Q: The target is an endospore appendages core domain-containing protein from Bacillaceae: MCVSQGISGNCCCCPPAQLFQEKICGNFGPNNSVVVWTAFDVDDYVQGTFEIFNSASSTGNAAILITGVQSSFTTATPPGFSRAFSARLPIAFQIGSPSNTSGTFCITLYKRIRA

The starting nanobody, numbered sequentially along its chain, is: QVQLVESGGGLVQAGGSLRLSCAASGRFFVYNINGWFRQAPGKEREFVAAIDPLLDYTYYADSVKGRFTISRDNAKNTVYLQMNSLKPEDTAVYYCAAGRNSSYYRDPEYYDYWGQGTQVTVSS

This is the structural model for those sequences.
């Protein structure tokens, strides 16, 4: 397995680990809960960053739930705020929007490609 | 994968009560809406009630409002349908379902998983 070298100079002939990036953005709400993304298998993705922006015109907090293999995380995002969270081995991203609560989300996902 | 198992059906006299249970199991199942549907012989499957546990919202068909109550026990991962003041018109097979978008809580096409159904019979 080759390793990129910053100090010692030349690396061996092995290619570096290949990470393929996927980015998914969309709108959420109003007045619903939705699974906005889910992985097909538990280790399809090695890492993900989940971003939400709750519009300043929203009247409520947007609830989020990020589900991963080892743990899950939930929090609320007030109107006019952005939040971003990174998770290892992510499985799903869910957003709950009360009445008159909407905004945007973006998901950045990384998968490794095997030789 | 995800399994939904209904229980609590049976025969009951008109005016009586019955509580249906739907136990959900399965690793990493992810849903935003749990619903109850019913189907009488020769009729289409119709919406009864739904719960969104992320927002803690409940929804009911007009025909059951005030008589039926949907609830969820998060510790047991179980959804309940308390049916009071039962009428012969409530006789049907009741199905538990789980879906990923609460906007479509009335539409059975937007539910990904279904239980086997439990018979409820209300005698006059």
């Amino acid at each position: 397995m080759c390793v990129s070298q910053g100090i010692s100079g030349n690396c061996c002939c092995c290619p570096p680990a290949q990470l393929f990036q996927e980015k998914i953005c969309g709108n959420f709400g109003p007045n619903n809960s939705v699974v906005v993304w889910t992985a097909f298998d538990v280790d399809d993705y090695v890492q993900g960053t989940f971003e939400i922006f709750n519009s300043a015109s929203s009247t409520g907090n947007a609830a989020i739930l990020i589900t991963g293999v080892q743990s899950s995380f939930t929090t609320a995002t007030p109107p006019g705020f952005s939040r971003a969270f990174s998770a290892r081995l992510p499985i799903a991203f869910q957003i709950g929007s009360p009445s008159n609560t909407s905004g945007t989300f973006c998901i950045t996902l990384y998968k490794r490609i095997r030789a | 994968q995800v399994q939904l198992v209904e229980s609590g059906g049976g025969l009951v006299q008109a005016g009586g009560s019955l509580r249906l249970s739907c136990a959900a199991s399965g690793r990493f199942f992810v849903y935003n809406i749990n619903g109850w549907f019913r189907q009488a012989p020769g009729k289409e499957r119709e919406f009864v009630a739904a719960i969104d546990p992320l927002l803690d919202y409940t929804y009911y068909a007009d025909s059951v409002k005030g008589r039926f109550t949907i609830s969820r026990d998060n510790a047991k991962n179980t959804v309940y349908l308390q049916m009071n003041s039962l009428k012969p018109e409530d006789t049907a097979v009741y199905y538990c379902a789980a879906g990923r978008n609460s906007s479509y809580y009335r539409d059975p096409e937007y539910y990904d998983y279904w239980g086997q159904g439990t018979q409820v019979t209300v005698s006059s």

A: All structures and outcomes here are computed predictions, untested by experiment.

Q: What does Leu55Tyr+Arg100Val do to the binder? Leu55 in CDR2 rests on target Gly96, Ser97 and Pro98, while Arg100 in CDR3 lies against target Val35 and hydrogen-bonds to it, backbone to backbone.

A: This candidate is a far poorer predicted binder, with no reliable placement on the target. Tyrosine may be too bulky for leucine's spot, though either substitution could be responsible.

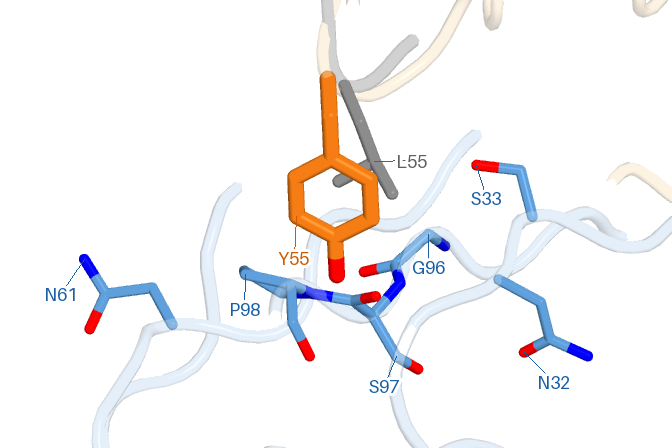
Leu55Tyr is overlaid on the earlier pose near target Gly96 and Pro98, with the old side chain gray, the new orange and target residues blue. Only one of the repeated predictions is pictured each time, with dashes for its possible hydrogen bonds; the text follows the consensus of the predictions, so the two can differ.

Q: What about Val30Thr+Ser102Leu? Val30 in CDR1 contacts target Val35, Ala92 and Gln94; Ser102 in CDR3 hydrogen-bonds to the backbone of target Ser33.

A: The calculation strongly disfavors it and finds no convincing pose. Losing serine's hydroxyl may matter, as may making position 30 more polar.

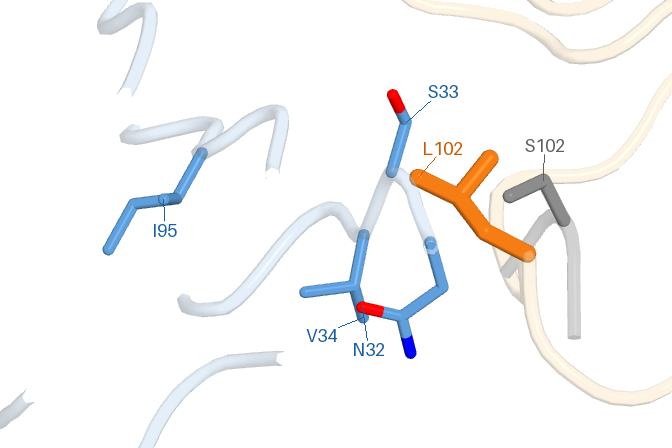
Ser102Leu is overlaid on the earlier pose beside target Ser33 and Val34.

Q: And Tyr57Gln, where the CDR2 tyrosine only grazes target Pro98 and Ser99?

A: It is an equally good predicted binder, so the starting design remains the template. Glutamine makes no lasting contact, suggesting that the ring contributes little.

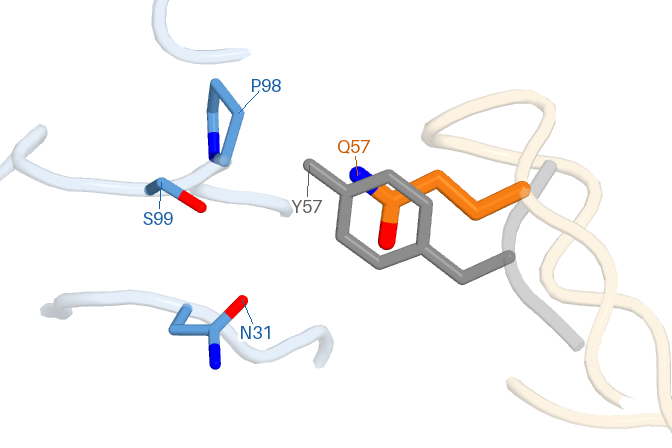
Tyr57Gln is shown with target Asn31, Pro98 and Ser99.

Q: How does Leu54Ile+Leu55Glu fare? Leu54 in CDR2 sits against target Ala63, Ile95 and Gly96, next to the patch under Leu55.

A: It is a much poorer predicted binder, and its position becomes uncertain. Moving one side chain's branch and charging its neighbor may spoil their shared packing.

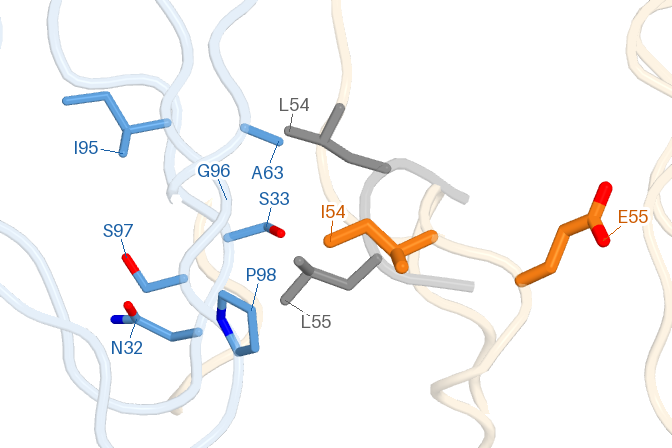
Leu54Ile+Leu55Glu is overlaid on the earlier pose near target Ala63, Gly96 and Pro98.

Q: What happens with Phe28Arg+Leu55Gly? Phe28 in CDR1 touches target Val42, Val69 and Ile91, and Leu55 covers target Gly96 to Pro98.

A: The pair is heavily disfavored, leaving no dependable pose. Two hydrophobic side chains disappear together, so their costs cannot be separated.

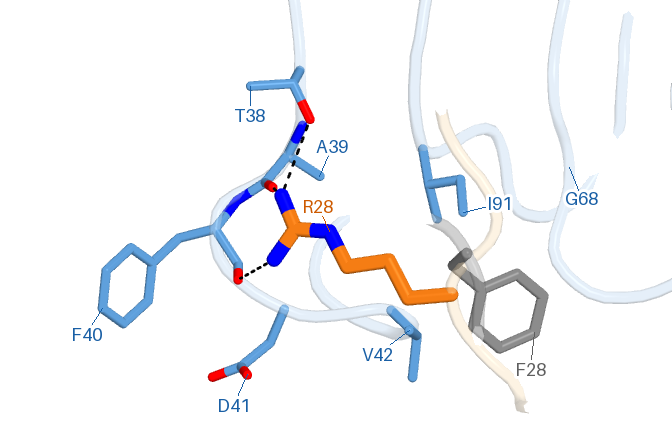
Phe28Arg is shown near target Phe40, Val42 and Ile91.

Q: And Leu55Glu alone, over that same target stretch?

A: It makes a far poorer predicted binder, without a settled pose. Leucine probably shields the backbone and proline ring there, where a carboxylate would be costly to bury.

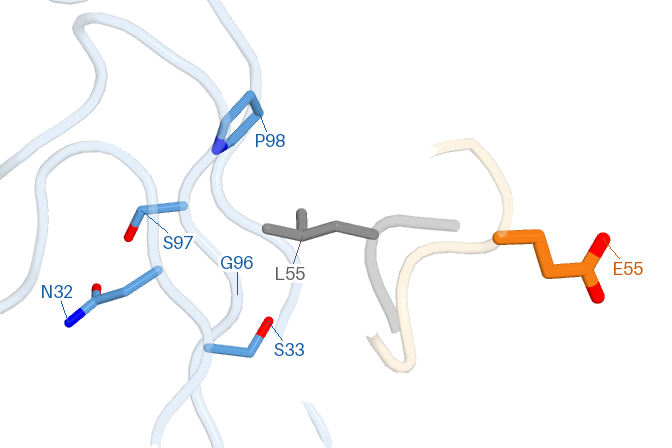
Leu55Glu is overlaid on the earlier pose by target Gly96, Ser97 and Pro98.

Q: What of Asn101Gln in CDR3? The asparagine brushes target Asn32, Ser33 and Val34.

A: The calculation neither favors nor disfavors it, and the template stays. Gln101 leans on target Val34, and binder Ser102 and Ser103 gain hydrogen bonds around target Asn31 and Asn32. Those extra contacts bring no evident benefit.

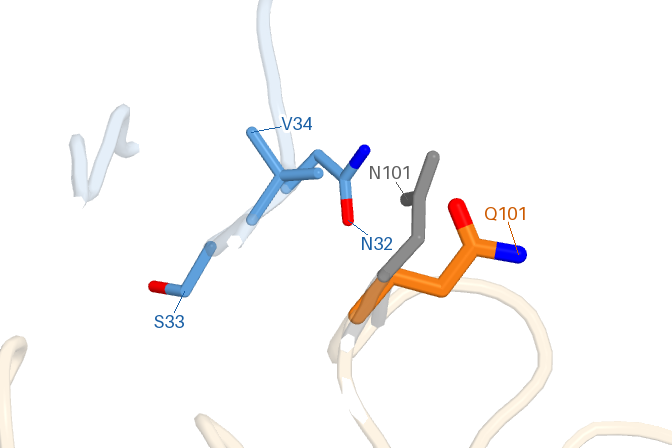
Asn101Gln appears beside target Asn32, Ser33 and Val34.

Q: How about Leu55Phe+Ser103Ala? Leu55 lies over target Gly96 to Pro98, and Ser103 in CDR3 hydrogen-bonds to target Asn32.

A: This is a much poorer predicted binder that cannot be placed with confidence. Alanine lacks a hydrogen-bonding side chain and phenylalanine may fit badly; either could contribute.

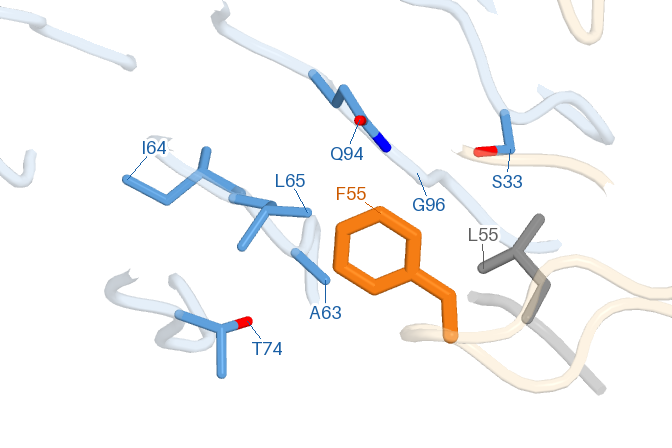
Leu55Phe is shown with target Ala63, Leu65 and Gly96.

Q: What does Arg100Phe do, given arginine's packing and backbone pairing with target Val35?

A: It is strongly disfavored, and no clear pose emerges. Phenylalanine could make the same backbone bond, so arginine's flexibility or charge seems to matter.

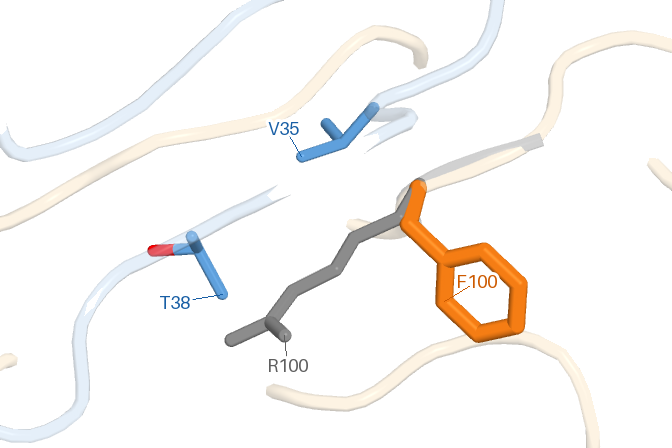
Arg100Phe appears with target Val35 and Thr38.

Q: And Ser102Phe, at the serine that lies against target Ser33 and bonds to its backbone?

A: The result is a far poorer predicted binder with no trustworthy pose. A large ring replacing the hydroxyl probably keeps the two backbones from pairing.

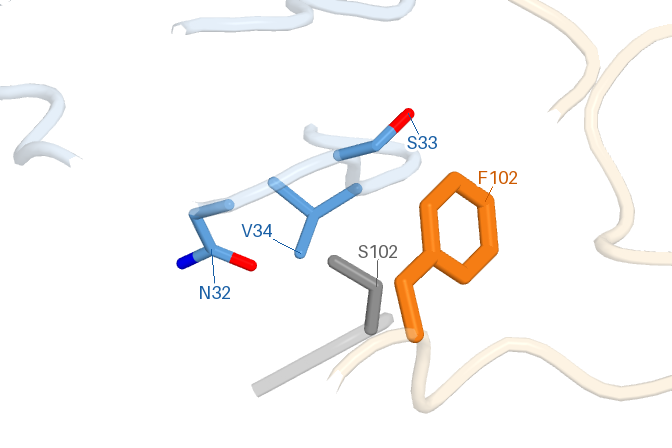
Ser102Phe is shown by target Asn32, Ser33 and Val34.

Q: What about Val30Asp, where valine contacts target Val35, Ala92 and Gln94?

A: The calculation favors it, and it becomes the template. Asp30 only skims target Val35 and Thr38, but binder Arg27 gains hydrogen bonds to the backbone of target Ala39 and Phe40, and binder Phe29 meets target Ile91. Binder Phe28 leaves target Val42 and Ile91, and binder Asn32 loses its bond to target Gln94. The benefit may come from CDR1 rearranging.

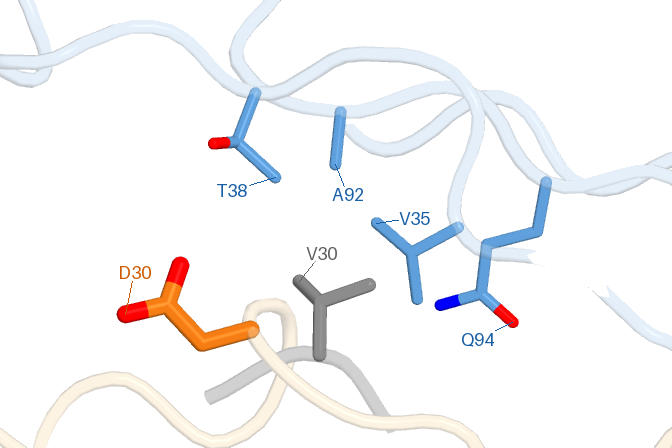
Val30Asp is shown with target Val35, Thr38, Ala92 and Gln94.

Q: How does Asn34Val fare? This CDR1 asparagine has no stable contact with the target.

A: It is a much poorer predicted binder, with an uncertain pose. Contacts don't explain this; the asparagine might support the binder's own loops.

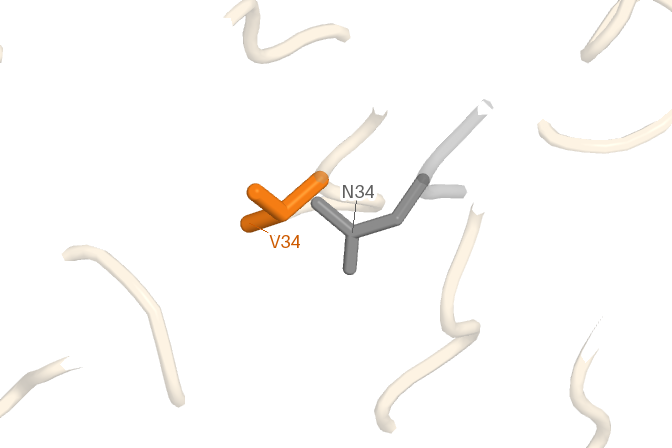
Asn34Val is shown with no target residue close enough to draw.

Q: And Phe28His+Asn32Ala in CDR1? Phe28 now lacks steady contact, while binder Asn32 touches target Ser33, Val34 and Val35 and bonds to the Ser33 backbone.

A: This is a better predicted binder, and both substitutions join the template. His28 also lacks steady contact, while Ala32 nestles against target Ser33, Val34 and Gln94. A methyl group may suit this close approach, although neither substitution is tested alone.

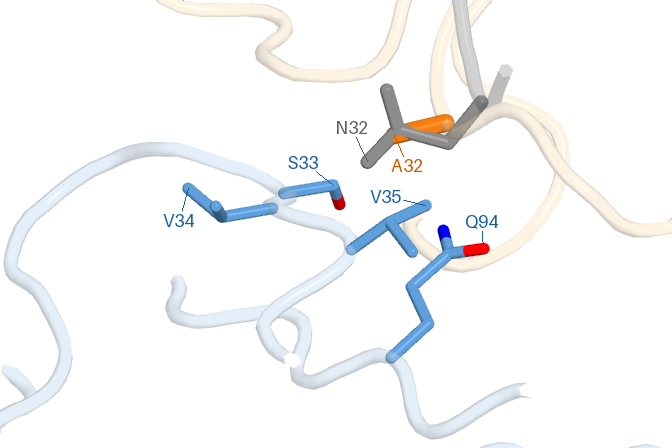
Binder Asn32Ala appears with target Ser33, Val34, Val35 and Gln94.

Q: What if Asp30Val restores the valine? The aspartate lightly touches target Val35, Thr38 and Ala92.

A: The calculation is about indifferent, so Asp30 stays. Valine packs against target Val35 and Ala92, and aspartate's earlier advantage apparently depends on the surrounding CDR1 residues.

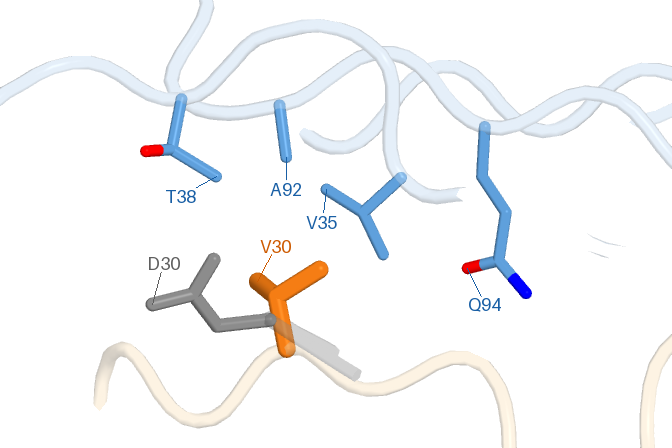
Asp30Val is shown near target Val35, Thr38 and Ala92.

Q: What about Asp30Ala+Leu55Phe, changing that loosely held aspartate and the leucine over target Gly96 to Pro98?

A: It is strongly disfavored. Ala30 makes only glancing contacts, and Phe55 meets target Ala63 and Gly96 but gives up Ser97 and Pro98. That lost coverage is a plausible cause, though not an isolated one.

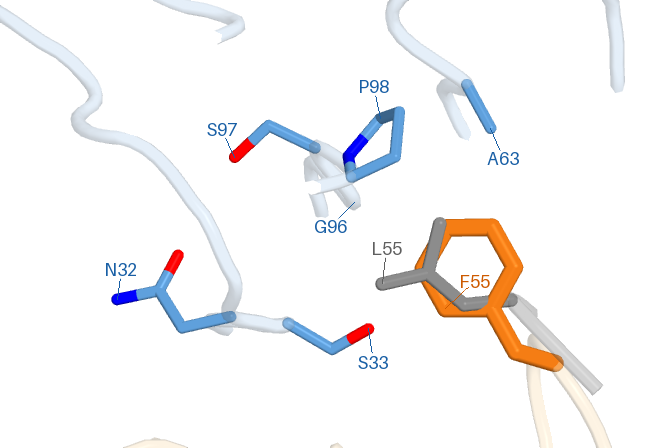
Leu55Phe appears with target Ala63, Gly96, Ser97 and Pro98.

Q: And Asp30Pro+Leu54Ile? Asp30 skims target Val35, Thr38 and Ala92, while Leu54 now spans target Ala63, Ile64, Leu65, Gln94 and Gly96.

A: This candidate is a poorer predicted binder. Pro30 settles on target Val35, Ala92 and Gln94, but Ile54 reaches only target Ser33 and Gln94, which may be the greater influence.

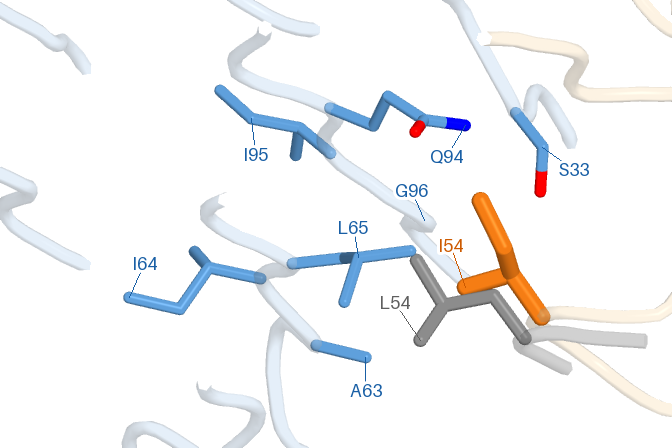
Leu54Ile is shown with target Ser33, Ala63, Leu65 and Gln94.

Q: How does Ala32Gly+Asp52Ser do? Ala32 contacts target Ser33, Val34 and Gln94, and Asp52 in CDR2 hydrogen-bonds to target Ser33.

A: The calculation disfavors it by a wide margin. Ser52 keeps the bond, while Gly32 hardly reaches the surface. Losing the methyl may weaken packing and loosen the loop, though losing aspartate's charge could also count.

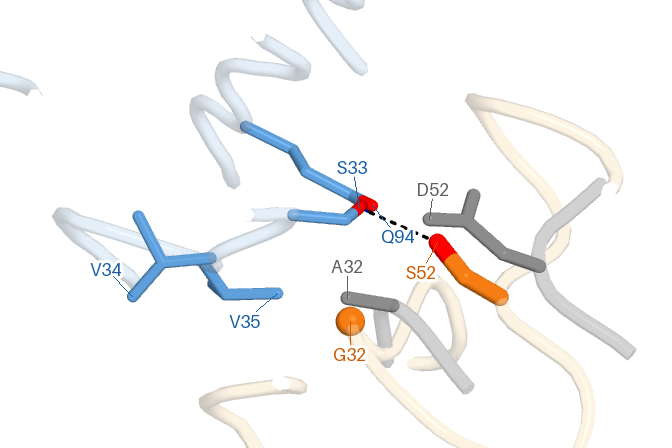
Ala32Gly+Asp52Ser appears beside target Ser33, Val34 and Gln94.

Q: What of Leu55Trp+Tyr57Ser? Leu55 covers target Gly96 to Pro98, and Tyr57 grazes target Asn31, Pro98 and Ser99.

A: It is a far poorer predicted binder and lacks a credible pose. Since position 57 tolerates glutamine in the starting design, the bulky tryptophan is the likelier cause.

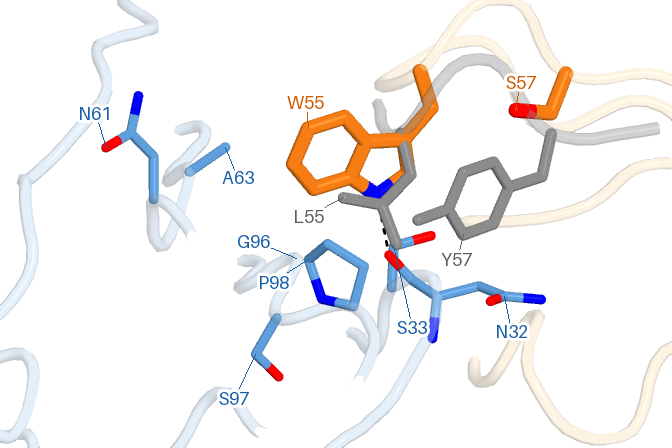
Leu55Trp+Tyr57Ser is shown near target Gly96, Pro98 and Ser99.

Q: And Leu54Ile alone, where leucine spans target Ala63 to Leu65, Gln94 and Gly96?

A: The calculation disfavors it. Ile54 again contacts only target Ser33 and Gln94, and a new bond from binder Asn101 to target Asn32 does not compensate. Branching nearer the backbone probably keeps isoleucine from reaching across the target's strands.

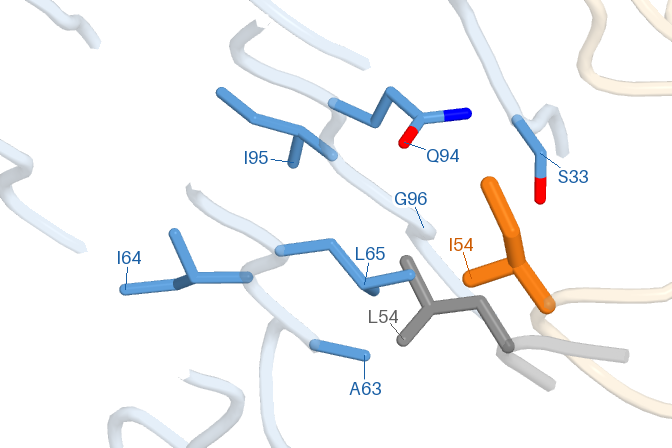
Leu54Ile appears with target Ser33, Ala63, Ile64, Leu65 and Gln94.

Q: Which design comes out best overall?

A: The template carrying Phe28His+Val30Asp+Asn32Ala is a far better predicted binder than the start, with a moderately confident interface. Its sequence is: QVQLVESGGGLVQAGGSLRLSCAASGRHFDYAINGWFRQAPGKEREFVAAIDPLLDYTYYADSVKGRFTISRDNAKNTVYLQMNSLKPEDTAVYYCAAGRNSSYYRDPEYYDYWGQGTQVTVSS

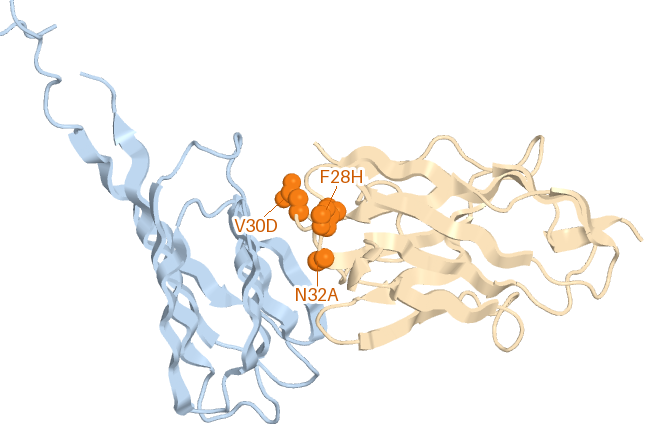
The final complex shows the target in pale blue, the binder in pale orange and the substituted side chains as orange spheres.

Q: What does this target want from a binder?

A: The predictions favor CDR3 pairing with the target's Ser33 to Val35 strand, using arginine at 100 and a small serine at 102, with binder Ser103 and Asp52 adding hydrogen bonds. They also favor leucines at 54 and 55, covering target Ala63 to Leu65 and Gly96 to Pro98. In CDR1, the preferred design has a compact Ala32, introduced with His28, and Arg27 bonding to the backbone of target Ala39; position 30 then accepts aspartate or valine.

The predictions argue against isoleucine at binder position 54, glutamate at 55, phenylalanine at 100 or 102, and valine at 34. Aromatic residues or glycine at 55, and glycine at 32, also look unpromising, though they appear only alongside other substitutions.